Interviewer: What is the target?

Designer: It is an Hpt domain-containing protein from Paracoccaceae, possibly just one domain of the full protein. The binder is an 89-residue minibinder. All the complexes here are computer models, so structures and binding outcomes alike are predictions, not measurements.

Interviewer: The target's sequence is MRMTGGVRMLPGGIAGALQRAGIGPDDGTLDVMAFETILAEFGPDLLSRVAASFRAEAQGALDALDTAVAARDAVAAGQQCHFIKGSALYLALGRLSGLCERLEGEARSGECPGPDAAASLRAEVIHGLDALIALGLLTDR

The starting binder's sequence is MSKSEEEIEVEFFKFLLNFRIDIEKGEGDDDIKEFVRENAEDYKEEGDELFEKLAEKYPEIPEERIEELMKKVSKKNGSFLKKVFKKVE

In silico complex, binder last:
Amino acid sequence: MRMTGGVRMLPGGIAGALQRAGIGPDDGTLDVMAFETILAEFGPDLLSRVAASFRAEAQGALDALDTAVAARDAVAAGQQCHFIKGSALYLALGRLSGLCERLEGEARSGECPGPDAAASLRAEVIHGLDALIALGLLTDR
Amino acid sequence: MSKSEEEIEVEFFKFLLNFRIDIEKGEGDDDIKEFVRENAEDYKEEGDELFEKLAEKYPEIPEERIEELMKKVSKKNGSFLKKVFKKVE
């Protein structure tokens, strides 16, 4: 059975959908077991709305991070990493949340993330969004 | 469901997931019962604060309806809570 607006029917399961999108099911982009648990409990309609919220909020947070990095404002940079970390965890985006946690920790110790770190975080957000699109939780619009 | 109601469900989902993450980080089998007891009052206060924020942000949505939406999302989280409390008991 195929339904619009969610992850209700995925040939080959979540791992198959990620694989078809060129995303390794074991590369950490998505914690598949955690995601399956959340999906089973809350359903695809709610998770699609959460994914849309993530896409919208992550763009703003990434822009604010770039501004903080350019200003060498470690406190502001850490705040954006903390925000993205929480948002990533709601969708089981493990590699993204781990990167955010590392950068937040460095910012708390006074080490402002550099432009390379901010670029890596932006690339990981995009990779996470690609995973959510592959799962049918987002449209590529 | 209205767009405002959908947003309320998303915000409450985030609240519930933060609580689950906190439990999982603080979990030891011997200490999970004590962790839940020690944090229950703070969690309730945070939930009440979230309710007040949502009521202010969405004045067009009756407070009774906001409570219904929050309860609807909570019921979806019920299997997790049963596992936690079964483990504690």

Where is the site?

Designer: On the target's helices. I38, F42, L46, L47, V50, L89 and Y90 offer hydrophobic surface, alongside polar T37 and S53 and charged E41, R49 and E57. The binder meets them with helices 1 and 3.

Interviewer: The first candidate is K14->V, in binder helix 1. What does the lysine do?

Designer: It hydrogen-bonds to target S53, forms a salt bridge with E57 and packs against Y90. With valine, the design ranks far worse and has no reliable pose. A short, uncharged side chain probably cannot reach or satisfy those polar partners.

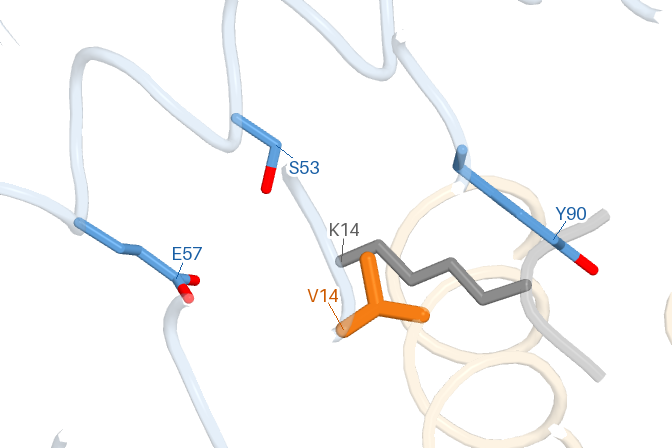
K14->V beside target S53, E57 and Y90, with the old side chain gray, the new one orange and target residues blue. In every panel, a dashed line is a polar contact in that particular model; the discussion ignores those that don't recur across predictions.

Interviewer: What about K14->R + S79->P?

Designer: Besides that lysine, this replaces a helix 3 serine that grazes target E41. It is a far poorer predicted binder, with no convincing placement. Arginine keeps the charge but is bulkier, and proline can disrupt a helix, so either could contribute.

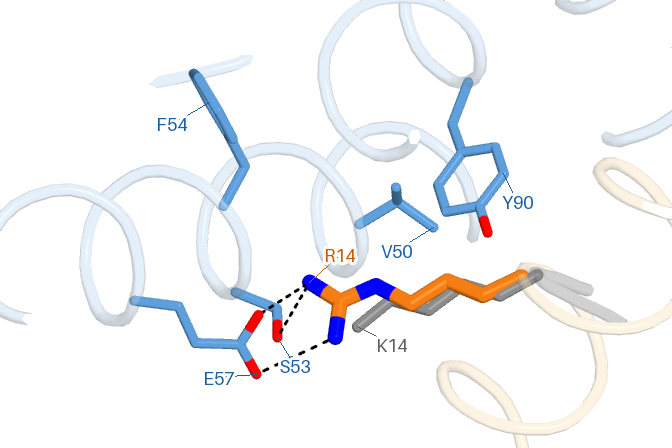
K14->R with target V50, S53, F54, E57 and Y90.

Interviewer: And L17->M, in helix 1?

Designer: The leucine rests on target F42 and Y90. This candidate ranks better and becomes the baseline. Methionine keeps those contacts and also reaches I38, so its longer, flexible side chain likely fits the hydrophobic surface more fully.

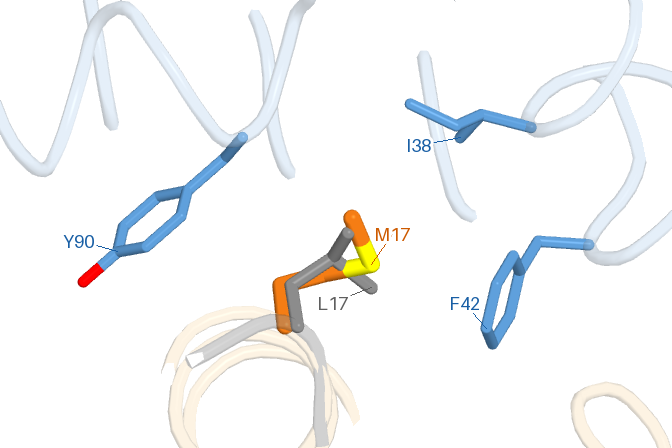
L17->M with target I38, F42 and Y90.

Interviewer: How does E6->Q fare?

Designer: E6, early in helix 1, packs against target R49. The ranking is about the same, so the baseline stays. Glutamine packs there too, suggesting that this contact does not need a negative charge.

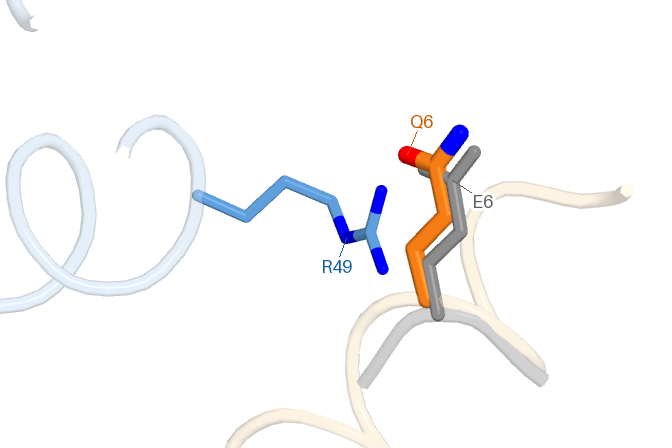
E6->Q beside target R49.

Interviewer: What happens with N77->G?

Designer: This helix 3 asparagine lies against target F42. Predicted binding is essentially unchanged, and N77 remains. Glycine only brushes F42, so the asparagine's packing seems to add little.

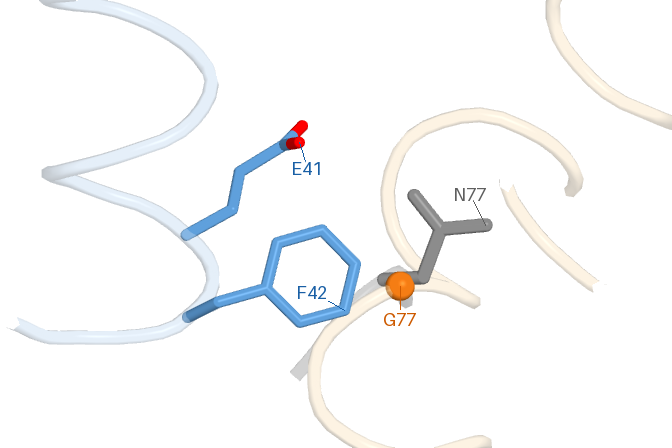
N77->G near target E41 and F42.

Interviewer: Next door is G78->E.

Designer: G78 has no steady contact with the target. The candidate is expected to be a stronger binder and is carried forward. Glutamate makes no steady contact either, though binder V73 regains packing against target F42. Replacing a flexible glycine may steady helix 3.

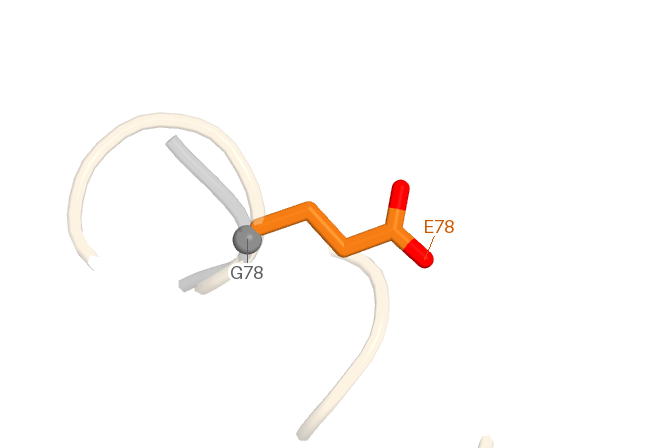
G78->E, with no target residue close enough to draw.

Interviewer: What does K14->L do?

Designer: It replaces the lysine touching target S53, E57 and Y90, and ranks far lower than the baseline. Leucine still packs on Y90, but the hydrogen bond and salt bridge are gone. As with valine, hydrophobic character appears to be no substitute for them.

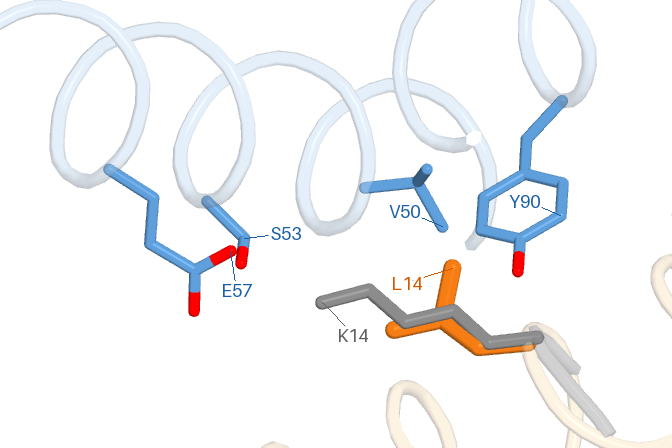
K14->L with target V50, S53, E57 and Y90.

Interviewer: And K14->R + I61->V?

Designer: The same lysine changes, along with a loop isoleucine that has no steady target contact. The result is a poorer predicted binder and is dropped. Yet arginine keeps the lysine's contacts, V61 stays off the interface, and binder E11 no longer sits close to the like-charged target E57. The contacts don't explain the loss, and neither change is tested alone.

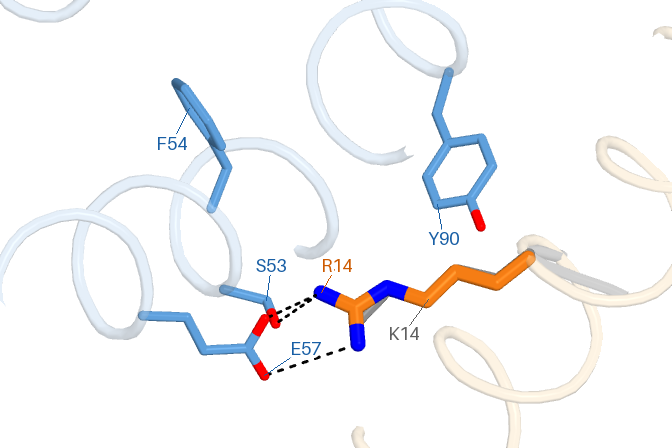
K14->R with target S53, F54, E57 and Y90.

Interviewer: Now take N18->D + I23->A + V73->L + K83->R.

Designer: In helix 1, N18 hydrogen-bonds to and packs on target Y90. In helix 3, V73 touches target F42. I23 and K83, in those respective helices, have no steady target contacts. The combination ranks higher and becomes the baseline.

D18 preserves the Y90 interactions, A23 stays off the interface, L73 packs on target L46, and R83 forms a salt bridge with target E41. Binder L16 also meets F42, and binder S79 hydrogen-bonds to E41. Added packing and polar pairing could both help, but no single change can take the credit.

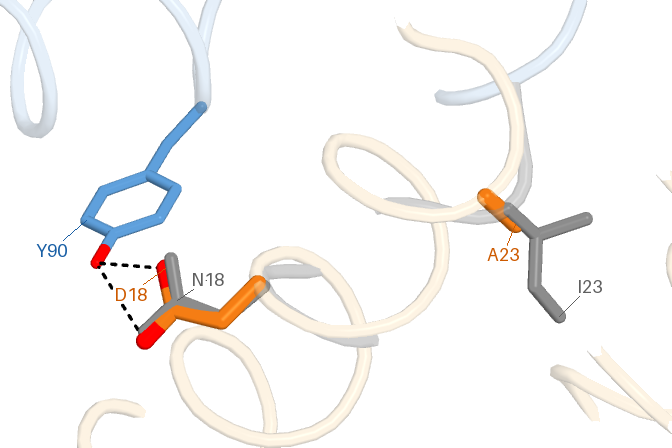
N18->D + I23->A, with target Y90.

Interviewer: What about G26->A + G28->A?

Designer: Neither of these helix 1 glycines has a steady target contact. The design is a better predicted binder, and both alanines are kept. They make no steady contacts either, and the hydrogen bond from binder S79 to target E41 disappears. Alanine favors a helix more than glycine does, so a firmer fold is a plausible reason.

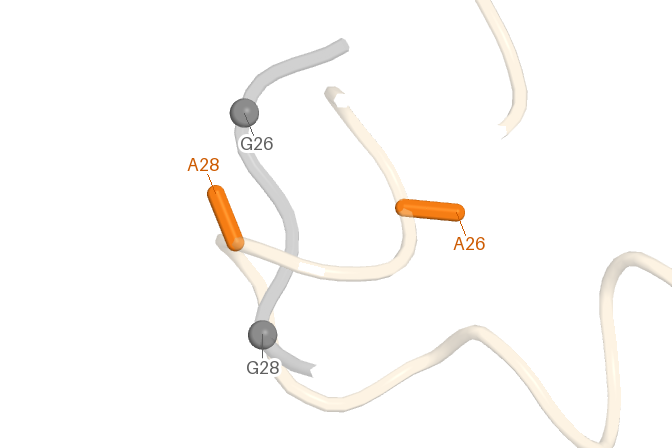
G26->A + G28->A, with the old binder laid onto the new pose and no target residue near enough to draw.

Interviewer: How about D48->R, in helix 2?

Designer: D48 sits off the interface. This candidate is expected to be a weaker binder, so aspartate stays. Arginine has no steady target contact either. Binder S79 and R83 gain polar links to target E41 and binder E11 no longer lies close to target E57, while binder N77 loses its packing on target F42. Those mixed shifts give no clear explanation.

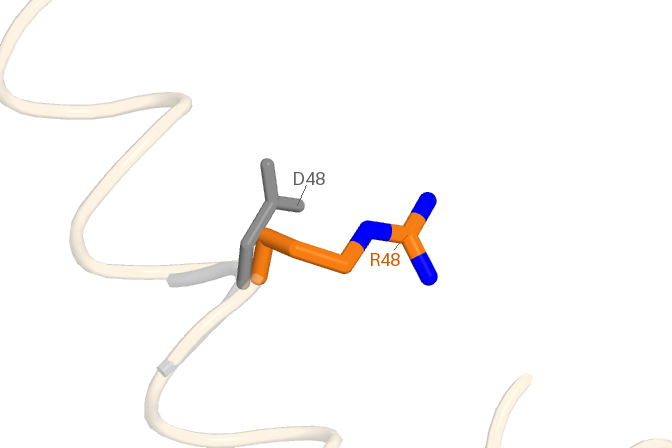
D48->R, with no target residue within drawing range.

Interviewer: Then comes E6->D + E9->A + V10->L + F13->L.

Designer: All are in helix 1. E6 and V10 pack on target R49, E9 forms a salt bridge with it, and F13 nestles among target I38, F42, L46, L47 and V50. The candidate ranks far worse, and the model finds no dependable pose. Losing the aromatic ring while reshaping the R49 contacts may be too disruptive, though the effects cannot be separated.

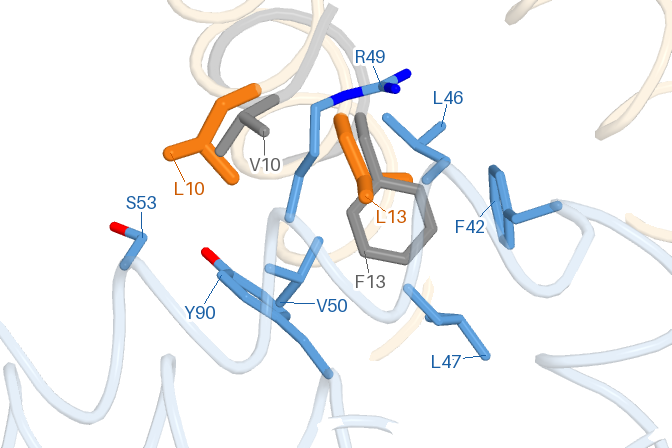
F13->L + V10->L with target F42, L46, L47, R49, V50, S53 and Y90.

Interviewer: What does I8->V change?

Designer: It shortens a helix 1 residue with no steady target contact. The design ranks about level with the baseline, which stands. Valine also stays off the interface, where such a small trim probably matters little.

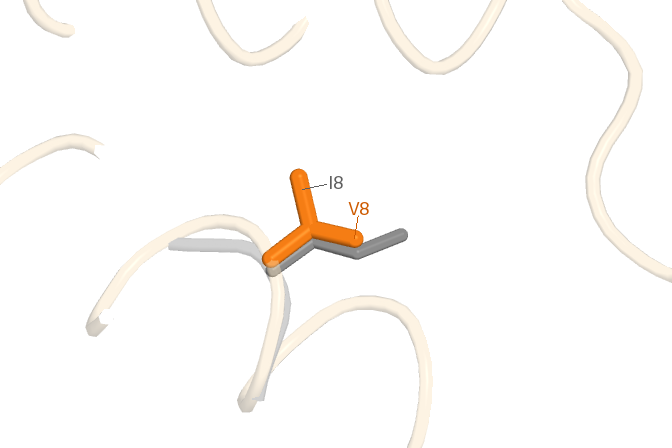
I8->V, with no target residue close enough to show.

Interviewer: And D18->W?

Designer: The aspartate hydrogen-bonds to and packs against target Y90. Tryptophan gives a poorer predicted binder and is not kept. It makes both kinds of contact, but binder I21 loses its packing on Y90. The large ring may crowd a spot that accommodates the smaller asparagine or aspartate.

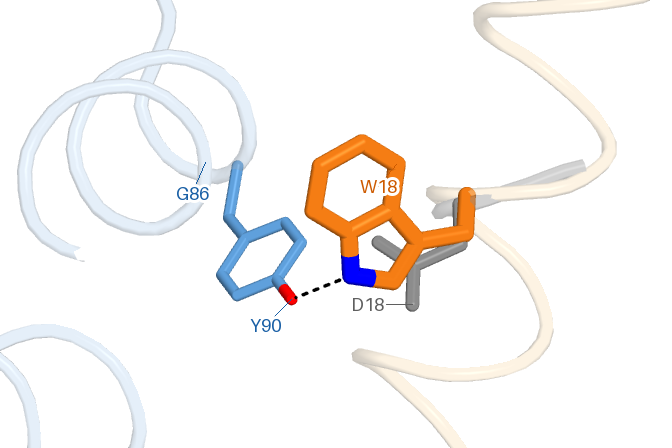
D18->W beside target G86 and Y90.

Interviewer: How does E52->V compare?

Designer: E52, in helix 2, makes no steady contact with the target. The ranking hardly moves, and glutamate stays. Valine makes none either, which likely explains the tolerance.

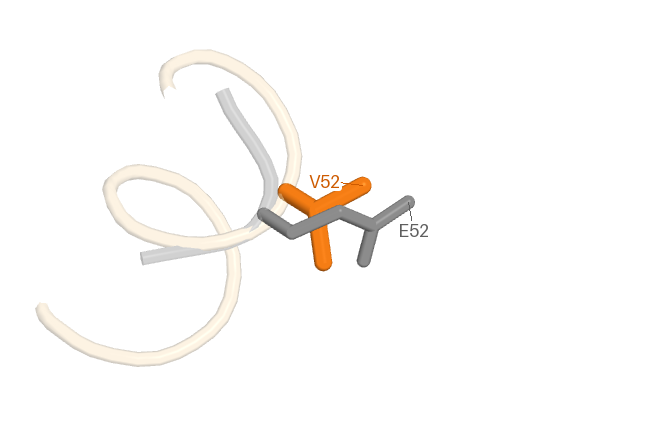
E52->V, with no target residue nearby to draw.

Interviewer: What about E9->Q?

Designer: E9 forms the salt bridge with target R49. Expected binding is about the same, so the baseline holds. Glutamine hydrogen-bonds to R49 instead, suggesting that a neutral polar partner is enough here.

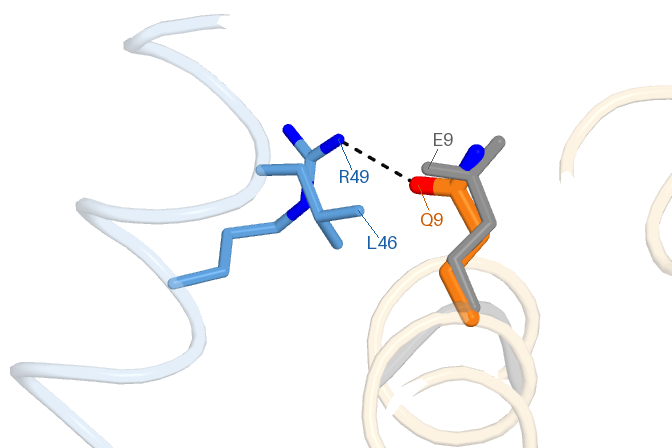
E9->Q with target L46 and R49.

Interviewer: And F13->E?

Designer: The phenylalanine packs among target I38, F42, L46, L47 and V50. With glutamate, the design is expected to be a far weaker binder, and its placement is uncertain. This removes a large hydrophobic ring and offers a charge to a nonpolar patch, which probably costs packing and makes burial unfavorable.

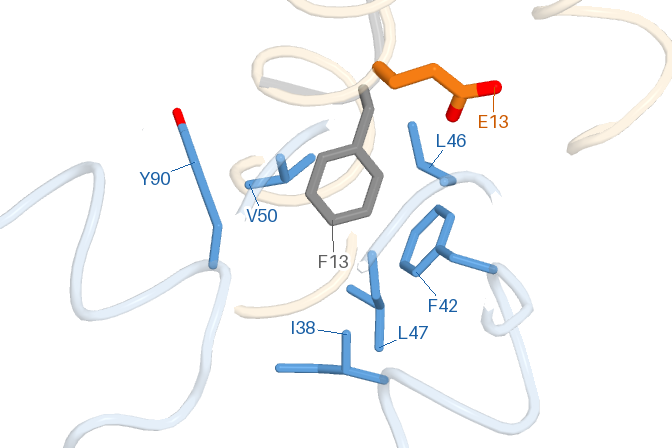
F13->E with target I38, F42, L46, L47, V50 and Y90.

Interviewer: Which design is best overall?

Designer: The one carrying L17->M + N18->D + I23->A + G26->A + G28->A + V73->L + G78->E + K83->R. It ranks far better than the start, and its interface is predicted with confidence, although the R83 salt bridge is not among its steady contacts.

Its sequence is MSKSEEEIEVEFFKFLMDFRIDAEKAEADDDIKEFVRENAEDYKEEGDELFEKLAEKYPEIPEERIEELMKKLSKKNESFLKRVFKKVE

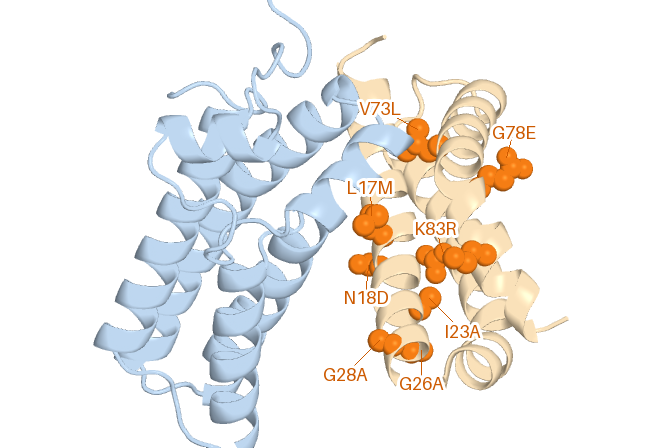
The whole final complex, with the target pale blue, the binder pale orange and side chains that differ from the start as orange spheres.

Interviewer: So what does this target want from a binder?

Designer: The predictions favor a helix presenting a large hydrophobic side chain, here F13, to the target patch of I38, F42, L46, L47 and V50. Beside it they favor K14, whose charged tip reaches target S53 and E57. Binder position 17 does better with flexible methionine than leucine, and position 18 suits a compact polar partner for target Y90.

Around that core, binder R20 pairs with target E41, I21 packs on L89 and Y90, L73 meets L46, and K76 packs on F42 and hydrogen-bonds to its backbone, though their individual value is untested. Near target R49, binder position 6 or 9 can take neutral glutamine. Off the interface, the models favor replacing helical glycines with helix-friendly residues.

They disfavor a negative charge at binder position 13, valine or leucine at 14, tryptophan at 18 and arginine at 48. Arginine at 14 is also doubtful, as both candidates containing it rank lower.